The target is a MoaD/ThiS family protein from a Spirochaetota bacterium.

Target sequence: MQDLIKVYIELCGLSGYFSGETRISIRVSRNLASAVQEIRDLLQEKQIKTPYIMYVNDIFVQKISLDEGCTVSKGDVFKIMPVFSGG

Starting binder sequence: PSLDERIERKGRRFIRVFNELDRVAKEGKDVKRAKRLLDEAFEASGDAFELVEKNRGYSSPVAEKYKREVNKLAYALPEVVSRYHEMRKRQ

Predicted complex (target, then binder):
């Protein structure tokens, strides 16, 4: 059994997909790139089809994917900022 | 207020907060204000998105204008956040 790390997801304008909650907790892999993908998979399971921008502790995730050696810390906060599709 | 007025209000709030955050981050001095503005920017974009999403299918020149403007700034926000992060490191 892999040890999972408890982190938080802050949902900017997406609480309707999560029973009104604006912040939820989940357990994710210690590898940050894997954790990001696990969170993307959760959002897909919730039927969130709009594009979004993700940040971890106020750092844009695209920079993090270039540093695949980065790890998740307990209590890290992943912010999901949806953007309008098809403008 | 009409739905257009509500959309306009939410969009203008995000635009105003984004512009102030961009200015404060470029000055590089007031880290606490930049953080407050960043938090408010996330809140404002979420409020605008939520209103539009609850009214999916509604369209008007006002709604489309603000959706475009908000999106433009939302995609620019990562660069502003990067400047904020650099600003924080200098303290």
């Amino acid at each position: 059994m892999q040890d999972l790390i408890k982190v938080y997801i802050e949902l900017c304008g997406l609480s309707g997909y999560f029973s009104g909650e604006t912040r939820i907790s989940i357990r994710v892999s210690r590898n940050l790139a894997s954790a990001v993908q696990e969170i993307r998979d959760l959002l897909q399971e919730k039927q969130i089809k709009t594009p979004y921008i993700m940040y971890v502790n106020d750092i844009f995730v695209q920079k993090i994917s270039l540093d695949e050696g980065c790890t998740v810390s307990k209590g890290d906060v992943f912010k999901i900022m949806p953007v309008f599709s098809g403008g | 207020p009409s739905l257009d007025e509500r959309i306009e209000r939410k969009g203008r709030r995000f635009i105003r907060v984004f512009n102030e955050l961009d200015r404060v981050a470029k000055e590089g001095k007031d880290v606490k204000r930049a953080k407050r503005l960043l938090d408010e920017a996330f809140e404002a974009s979420g409020d605008a998105f939520e209103l539009v999403e609850k009214n999916r299918g509604y369209s008007s020149p006002v709604a489309e204008k603000y959706k475009r403007e908000v999106n433009k700034l939302a995609y620019a926000l990562p660069e502003v956040v990067s400047r904020y992060h650099e600003m924080r490191k200098r303290q």

Every structure and effect on binding here was computed from a prediction of the interface, not measured.

## Mutant 1: L77Y

With L77Y adopted, the target was predicted to be held more weakly. L77, on the binder's third helix, lay against target M81. Tyrosine kept that contact and reached target Y55, but binder F42 lost Y55 and shifted toward other residues. The larger ring may have crowded its neighbor, and leucine stayed.

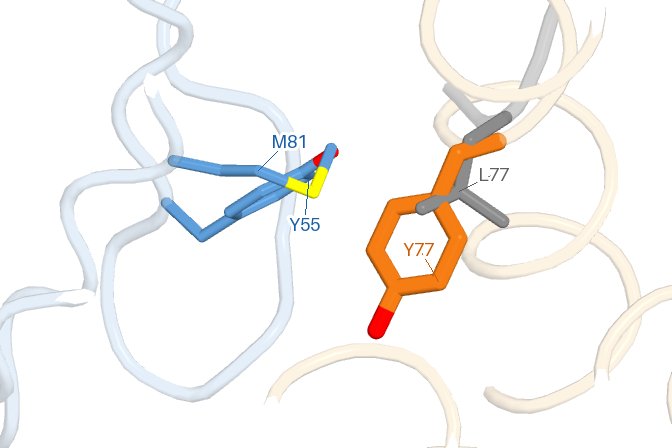
L77Y beside target Y55 and M81, with the old side chain in gray, the new one in orange and target residues in blue. The close-ups each come from a single predicted structure, whose polar contacts are dashed; the description keeps to bonds found in a majority of the models.

## Mutant 2: A63V and S82D

Together, A63V and S82D on the third helix favored predicted binding. Binder position 63 made no lasting target contact either way. S82 had only grazed target K63, whereas aspartate settled against it, placing a negative charge near a positive one. Binder F14 also reached target M81, and binder H85 gained a hydrogen bond to the backbone of target D58. Neither substitution could be credited alone, and both were carried forward.

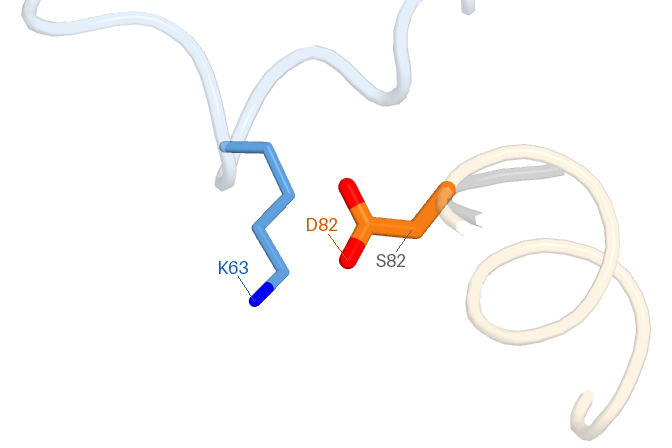
S82D beside target K63.

## Mutant 3: F42R

Next to the best design so far, the F42R variant was predicted to bind far worse. F42, on the second helix, nestled among target C12, Y55, K79 and M81. Arginine formed a salt bridge with target D58, but lost C12 and brought positive charge close to K79. A salt bridge was apparently a poor trade for an aromatic ring in this largely nonpolar patch, so F42 stayed.

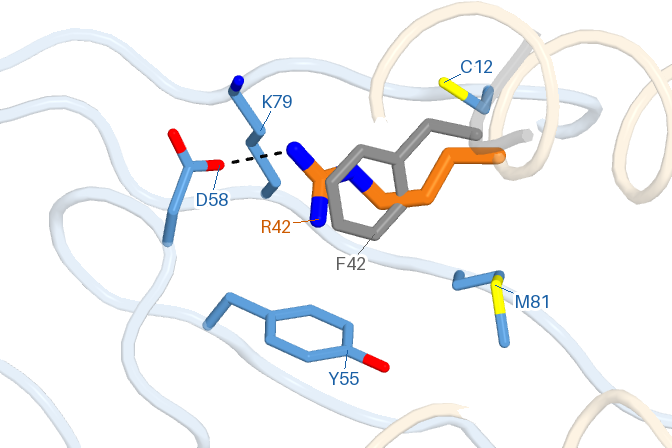
F42R among target C12, Y55, D58, K79 and M81.

## Mutant 4: F49M and N71K

The combined F49M and N71K change badly hurt predicted binding. F49, on the second helix, had rested against target T50, P82, V83 and F84, while N71, on the third, hydrogen-bonded to the backbone of F84. The mutant could not be placed reliably on the target, leaving no new contacts to interpret. Losing the ring, the amide or both could have been responsible, and the pair was dropped.

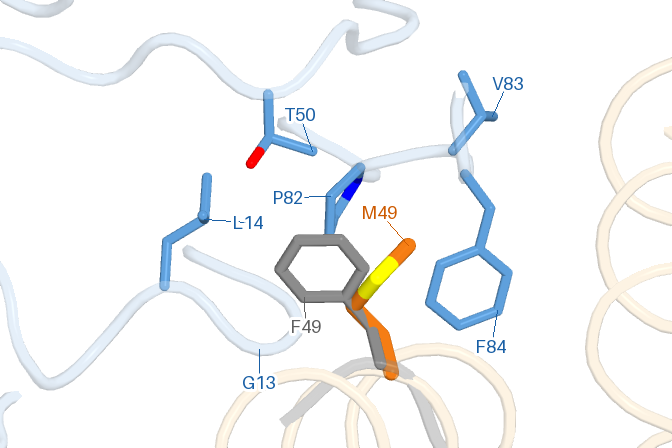
F49M with target G13, L14, T50, P82, V83 and F84.

## Mutant 5: L38D

For the L38D variant, predicted binding strength shrank sharply. L38, on the second helix, had leaned on target D58. Aspartate put one negative charge beside another, and binder F42 and V81 both lost touch with target Y55. Repulsion probably unsettled this part of the interface, and leucine was retained.

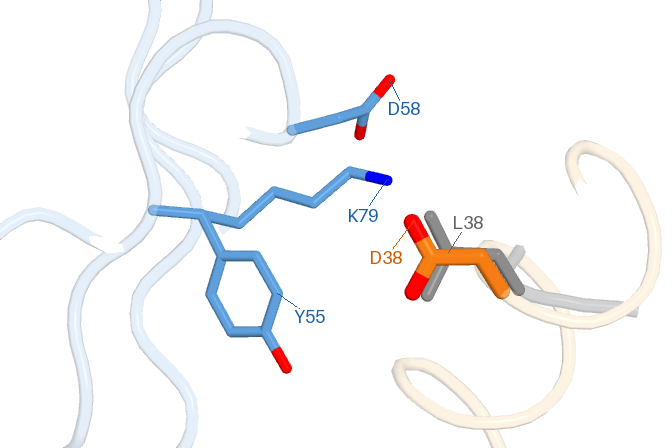
L38D near target Y55, D58 and K79.

## Mutant 6: F14A and D39T

As a result of F14A and D39T, predicted affinity was lost. F14, on the first helix, had touched target M81, and D39, on the second, had formed a salt bridge with target K79. Neither replacement kept a stable target contact. Removing D39's charge near target D58 evidently did not compensate, though the cost could not be split between the substitutions. Both were discarded.

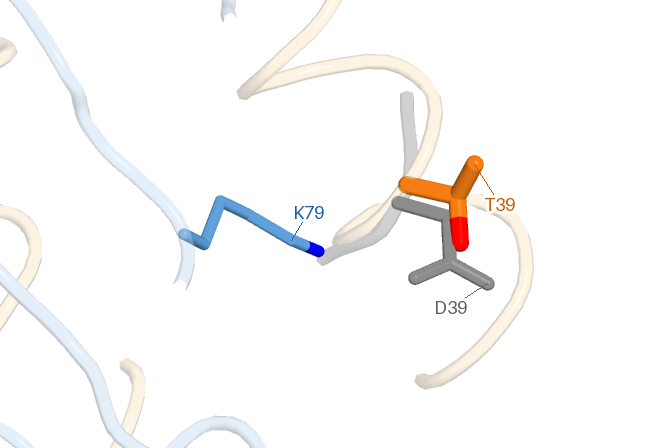
D39T near target K79.

## Mutant 7: G11A

With G11A in place, the target was expected to be held about equally tightly. Neither residue at this first-helix position made lasting contact with the target, which may explain why an extra methyl group mattered little. Binder S45 lost touch with target M81 at no clear cost. The substitution was not kept.

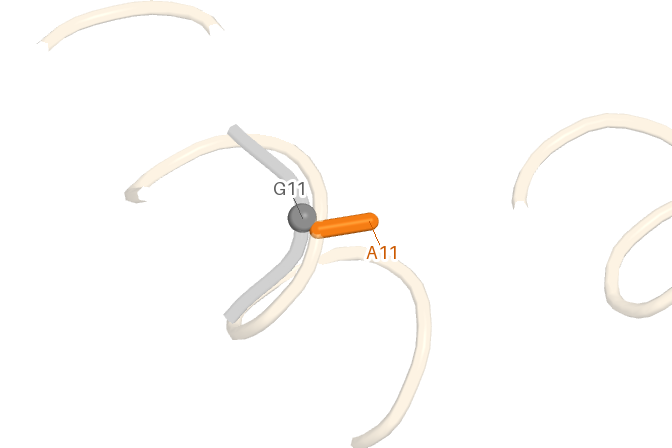
G11A, with no target residue close enough to show.

## Mutant 8: L38N and L77Y

L38N and L77Y together had a roughly neutral influence on predicted binding. Asparagine hydrogen-bonded to target D58, while tyrosine again touched target Y55 and M81. Binder K35 lost its salt bridge to D58. Because L77Y alone had been unfavorable, L38N may have offset it. The contrast with L38D suggested that position 38 tolerated polarity better than negative charge. Neither substitution was carried forward.

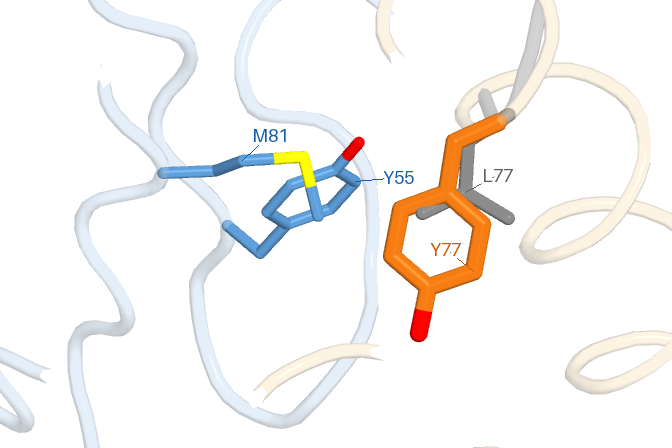
L77Y beside target Y55 and M81.

## Mutant 9: A74S and P78V

Compared with the best design so far, the variant with A74S and P78V was predicted to bind about equally well. Both sites lay on the third helix. Serine, like alanine, only brushed the surface around target I53, M81 and V83. Valine kept proline's contact with target F60 and added I53, but binder F14 and S45 lost target M81. Gains and losses may have balanced, and the pair was set aside.

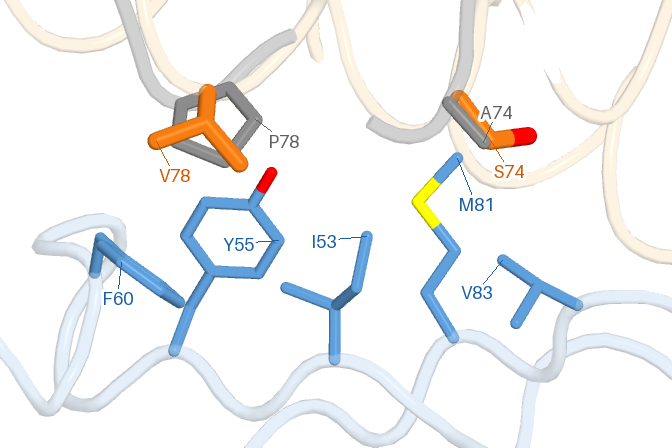
P78V and A74S with target I53, Y55, F60, M81 and V83.

## Mutant 10: A48G

The A48G change was about neutral for predicted binding. A48, on the second helix, had just skimmed target F84, and glycine made no consistent contact. Binder Y66 picked up F84 as binder V70 let go of it, and binder F49 lost target V83. The alanine seemed to contribute little, but it remained.

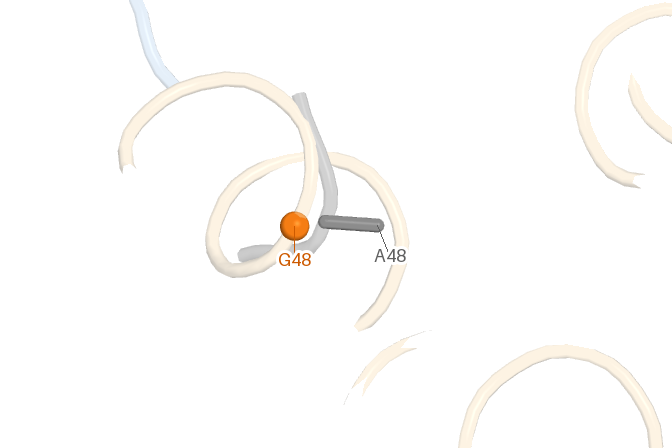
A48G, with no target residue near enough to draw.

## Mutant 11: K67T and L77I

For the variant with K67T and L77I, predicted binding strength fell. On the third helix, threonine still touched target F84 and isoleucine still touched target M81. Binder F14 lost M81, but that had also happened in neutral mutants, so the contacts did not explain the decline. Both new residues branch close to the backbone, which generally suits helices less well. Neither was kept.

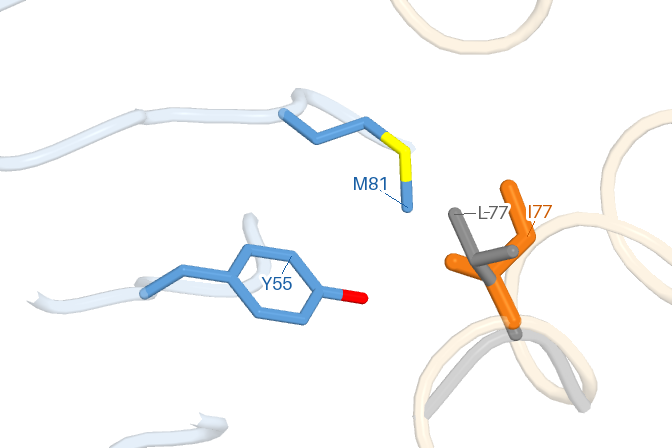
L77I near target Y55 and M81.

## Mutant 12: G46W and F49T

With G46W and F49T, much of the predicted affinity was lost. G46, on the second helix, had sat lightly against target C12 and G13. Tryptophan spread across a patch including target L14, Y52 and P82, and hydrogen-bonded to the backbone of I80. Threonine lost F49's contacts with target T50 and V83, while binder K35 and L38 came away from target D58. The bulky ring may have displaced the helix, though the loss of F49 could also have mattered. The pair was dropped.

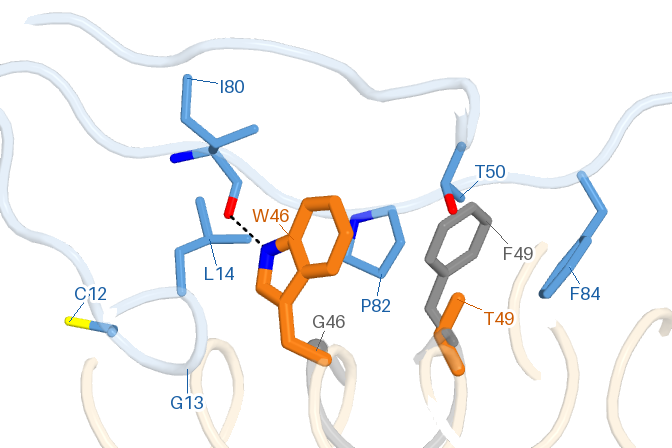
G46W and F49T with target C12, G13, L14, T50, I80, P82 and F84, the old binder laid onto the new pose.

## Mutant 13: G46M

With G46M alone, the target was predicted to be held far more weakly. Methionine reached target C12, M81 and P82, while binder F14 lost M81. As with tryptophan, added contact came with a poorer result, suggesting that the helix needed to lie close to the target here. Glycine stayed.

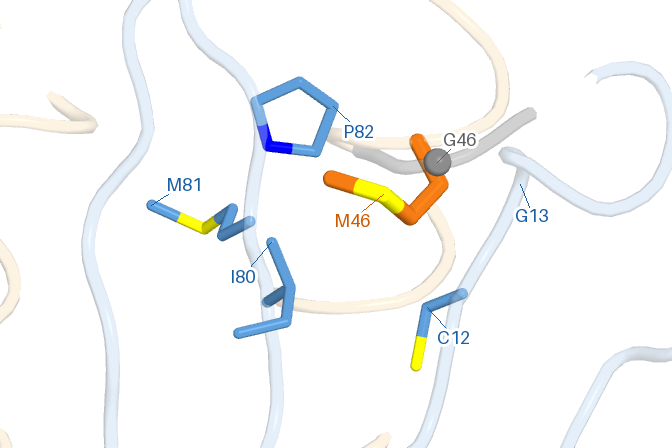
G46M among target C12, G13, I80, M81 and P82.

## Mutant 14: F49Y and N71F

F49Y and N71F together strongly disfavored predicted binding. Tyrosine hydrogen-bonded to target T50 but lost V83. Phenylalanine at 71 lay along target F84, S85 and G86, but could not make asparagine's hydrogen bond to the F84 backbone. Either the added hydroxyl or the missing amide might have been costly, and both original residues remained.

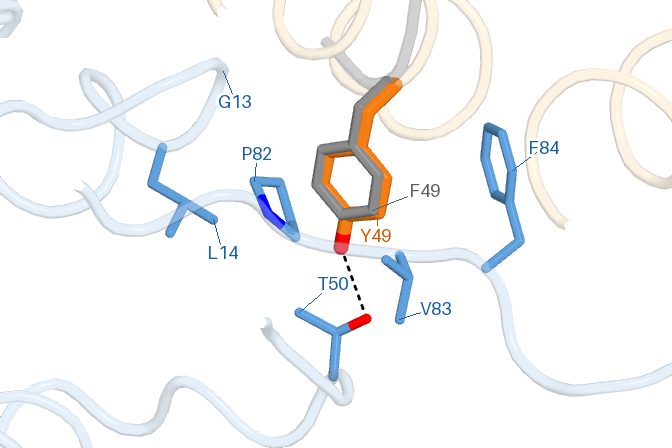
F49Y with target G13, L14, T50, P82, V83 and F84.

## Mutant 15: H85N

Next to the best design so far, the H85N variant was predicted to bind better. H85, late in the third helix, had hydrogen-bonded to the backbone of target D58 and pressed against D58 and I59. Asparagine kept only the hydrogen bond. A compact amide may have made that bond with less crowding than the ring, and H85N was carried forward.

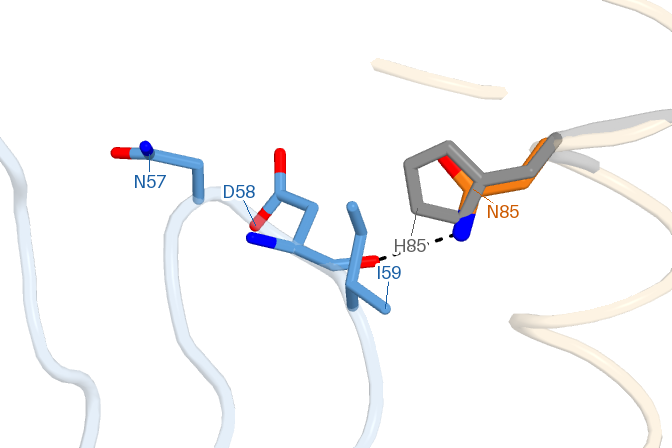
H85N beside target N57, D58 and I59.

## Mutant 16: D82L

The D82L change was roughly neutral for predicted binding. In the design carrying N85, binder D82 formed a salt bridge with target K63, which leucine only grazed. That bridge therefore seemed dispensable, a further reason not to credit the earlier gain to S82D alone. Aspartate was retained.

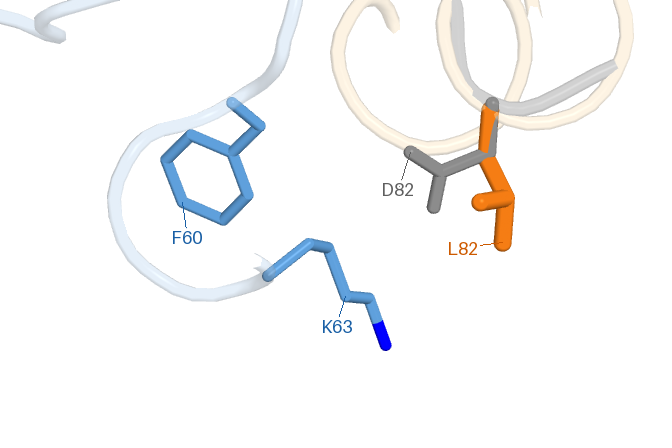
D82L near target F60 and K63.

## What the target wants

The best design overall carried A63V, S82D and H85N. It had a confidently modelled interface and was predicted to bind far better than the starting binder.

Final sequence: PSLDERIERKGRRFIRVFNELDRVAKEGKDVKRAKRLLDEAFEASGDAFELVEKNRGYSSPVVEKYKREVNKLAYALPEVVDRYNEMRKRQ

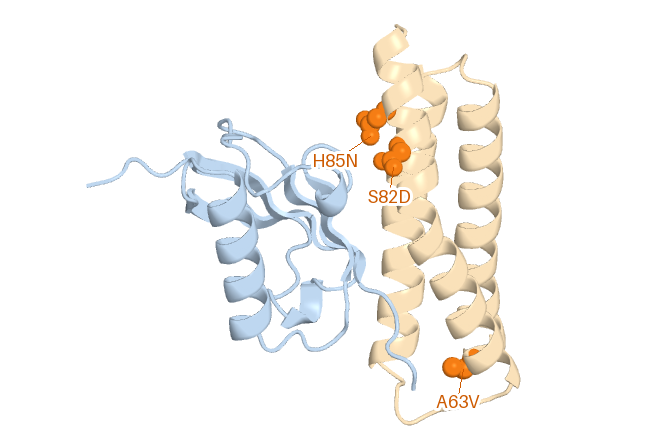
The final complex, with the target in pale blue, the binder in pale orange and side chains that differ from the start as orange spheres.

The predictions favored a nonpolar center on the binder: aromatic F42 against target C12, Y55 and M81, leucine at 77 beside target M81, and room-saving glycine at 46. They also favored keeping binder F49 against target P82 through F84, with N71 bonding to the F84 backbone, although these two were only changed alongside other substitutions.

Around that center, the favored design used a small amide at 85 to reach the backbone of target D58, an uncharged residue at 38 beside D58, and binder D39 paired with target K79, another contact never tested alone. Binder positions 11, 48, 74, 78 and 82 tolerated the replacements tried.

The predictions argued against arginine at 42, negative charge at 38 and bulk at 46, even where the new side chain offered extra contacts.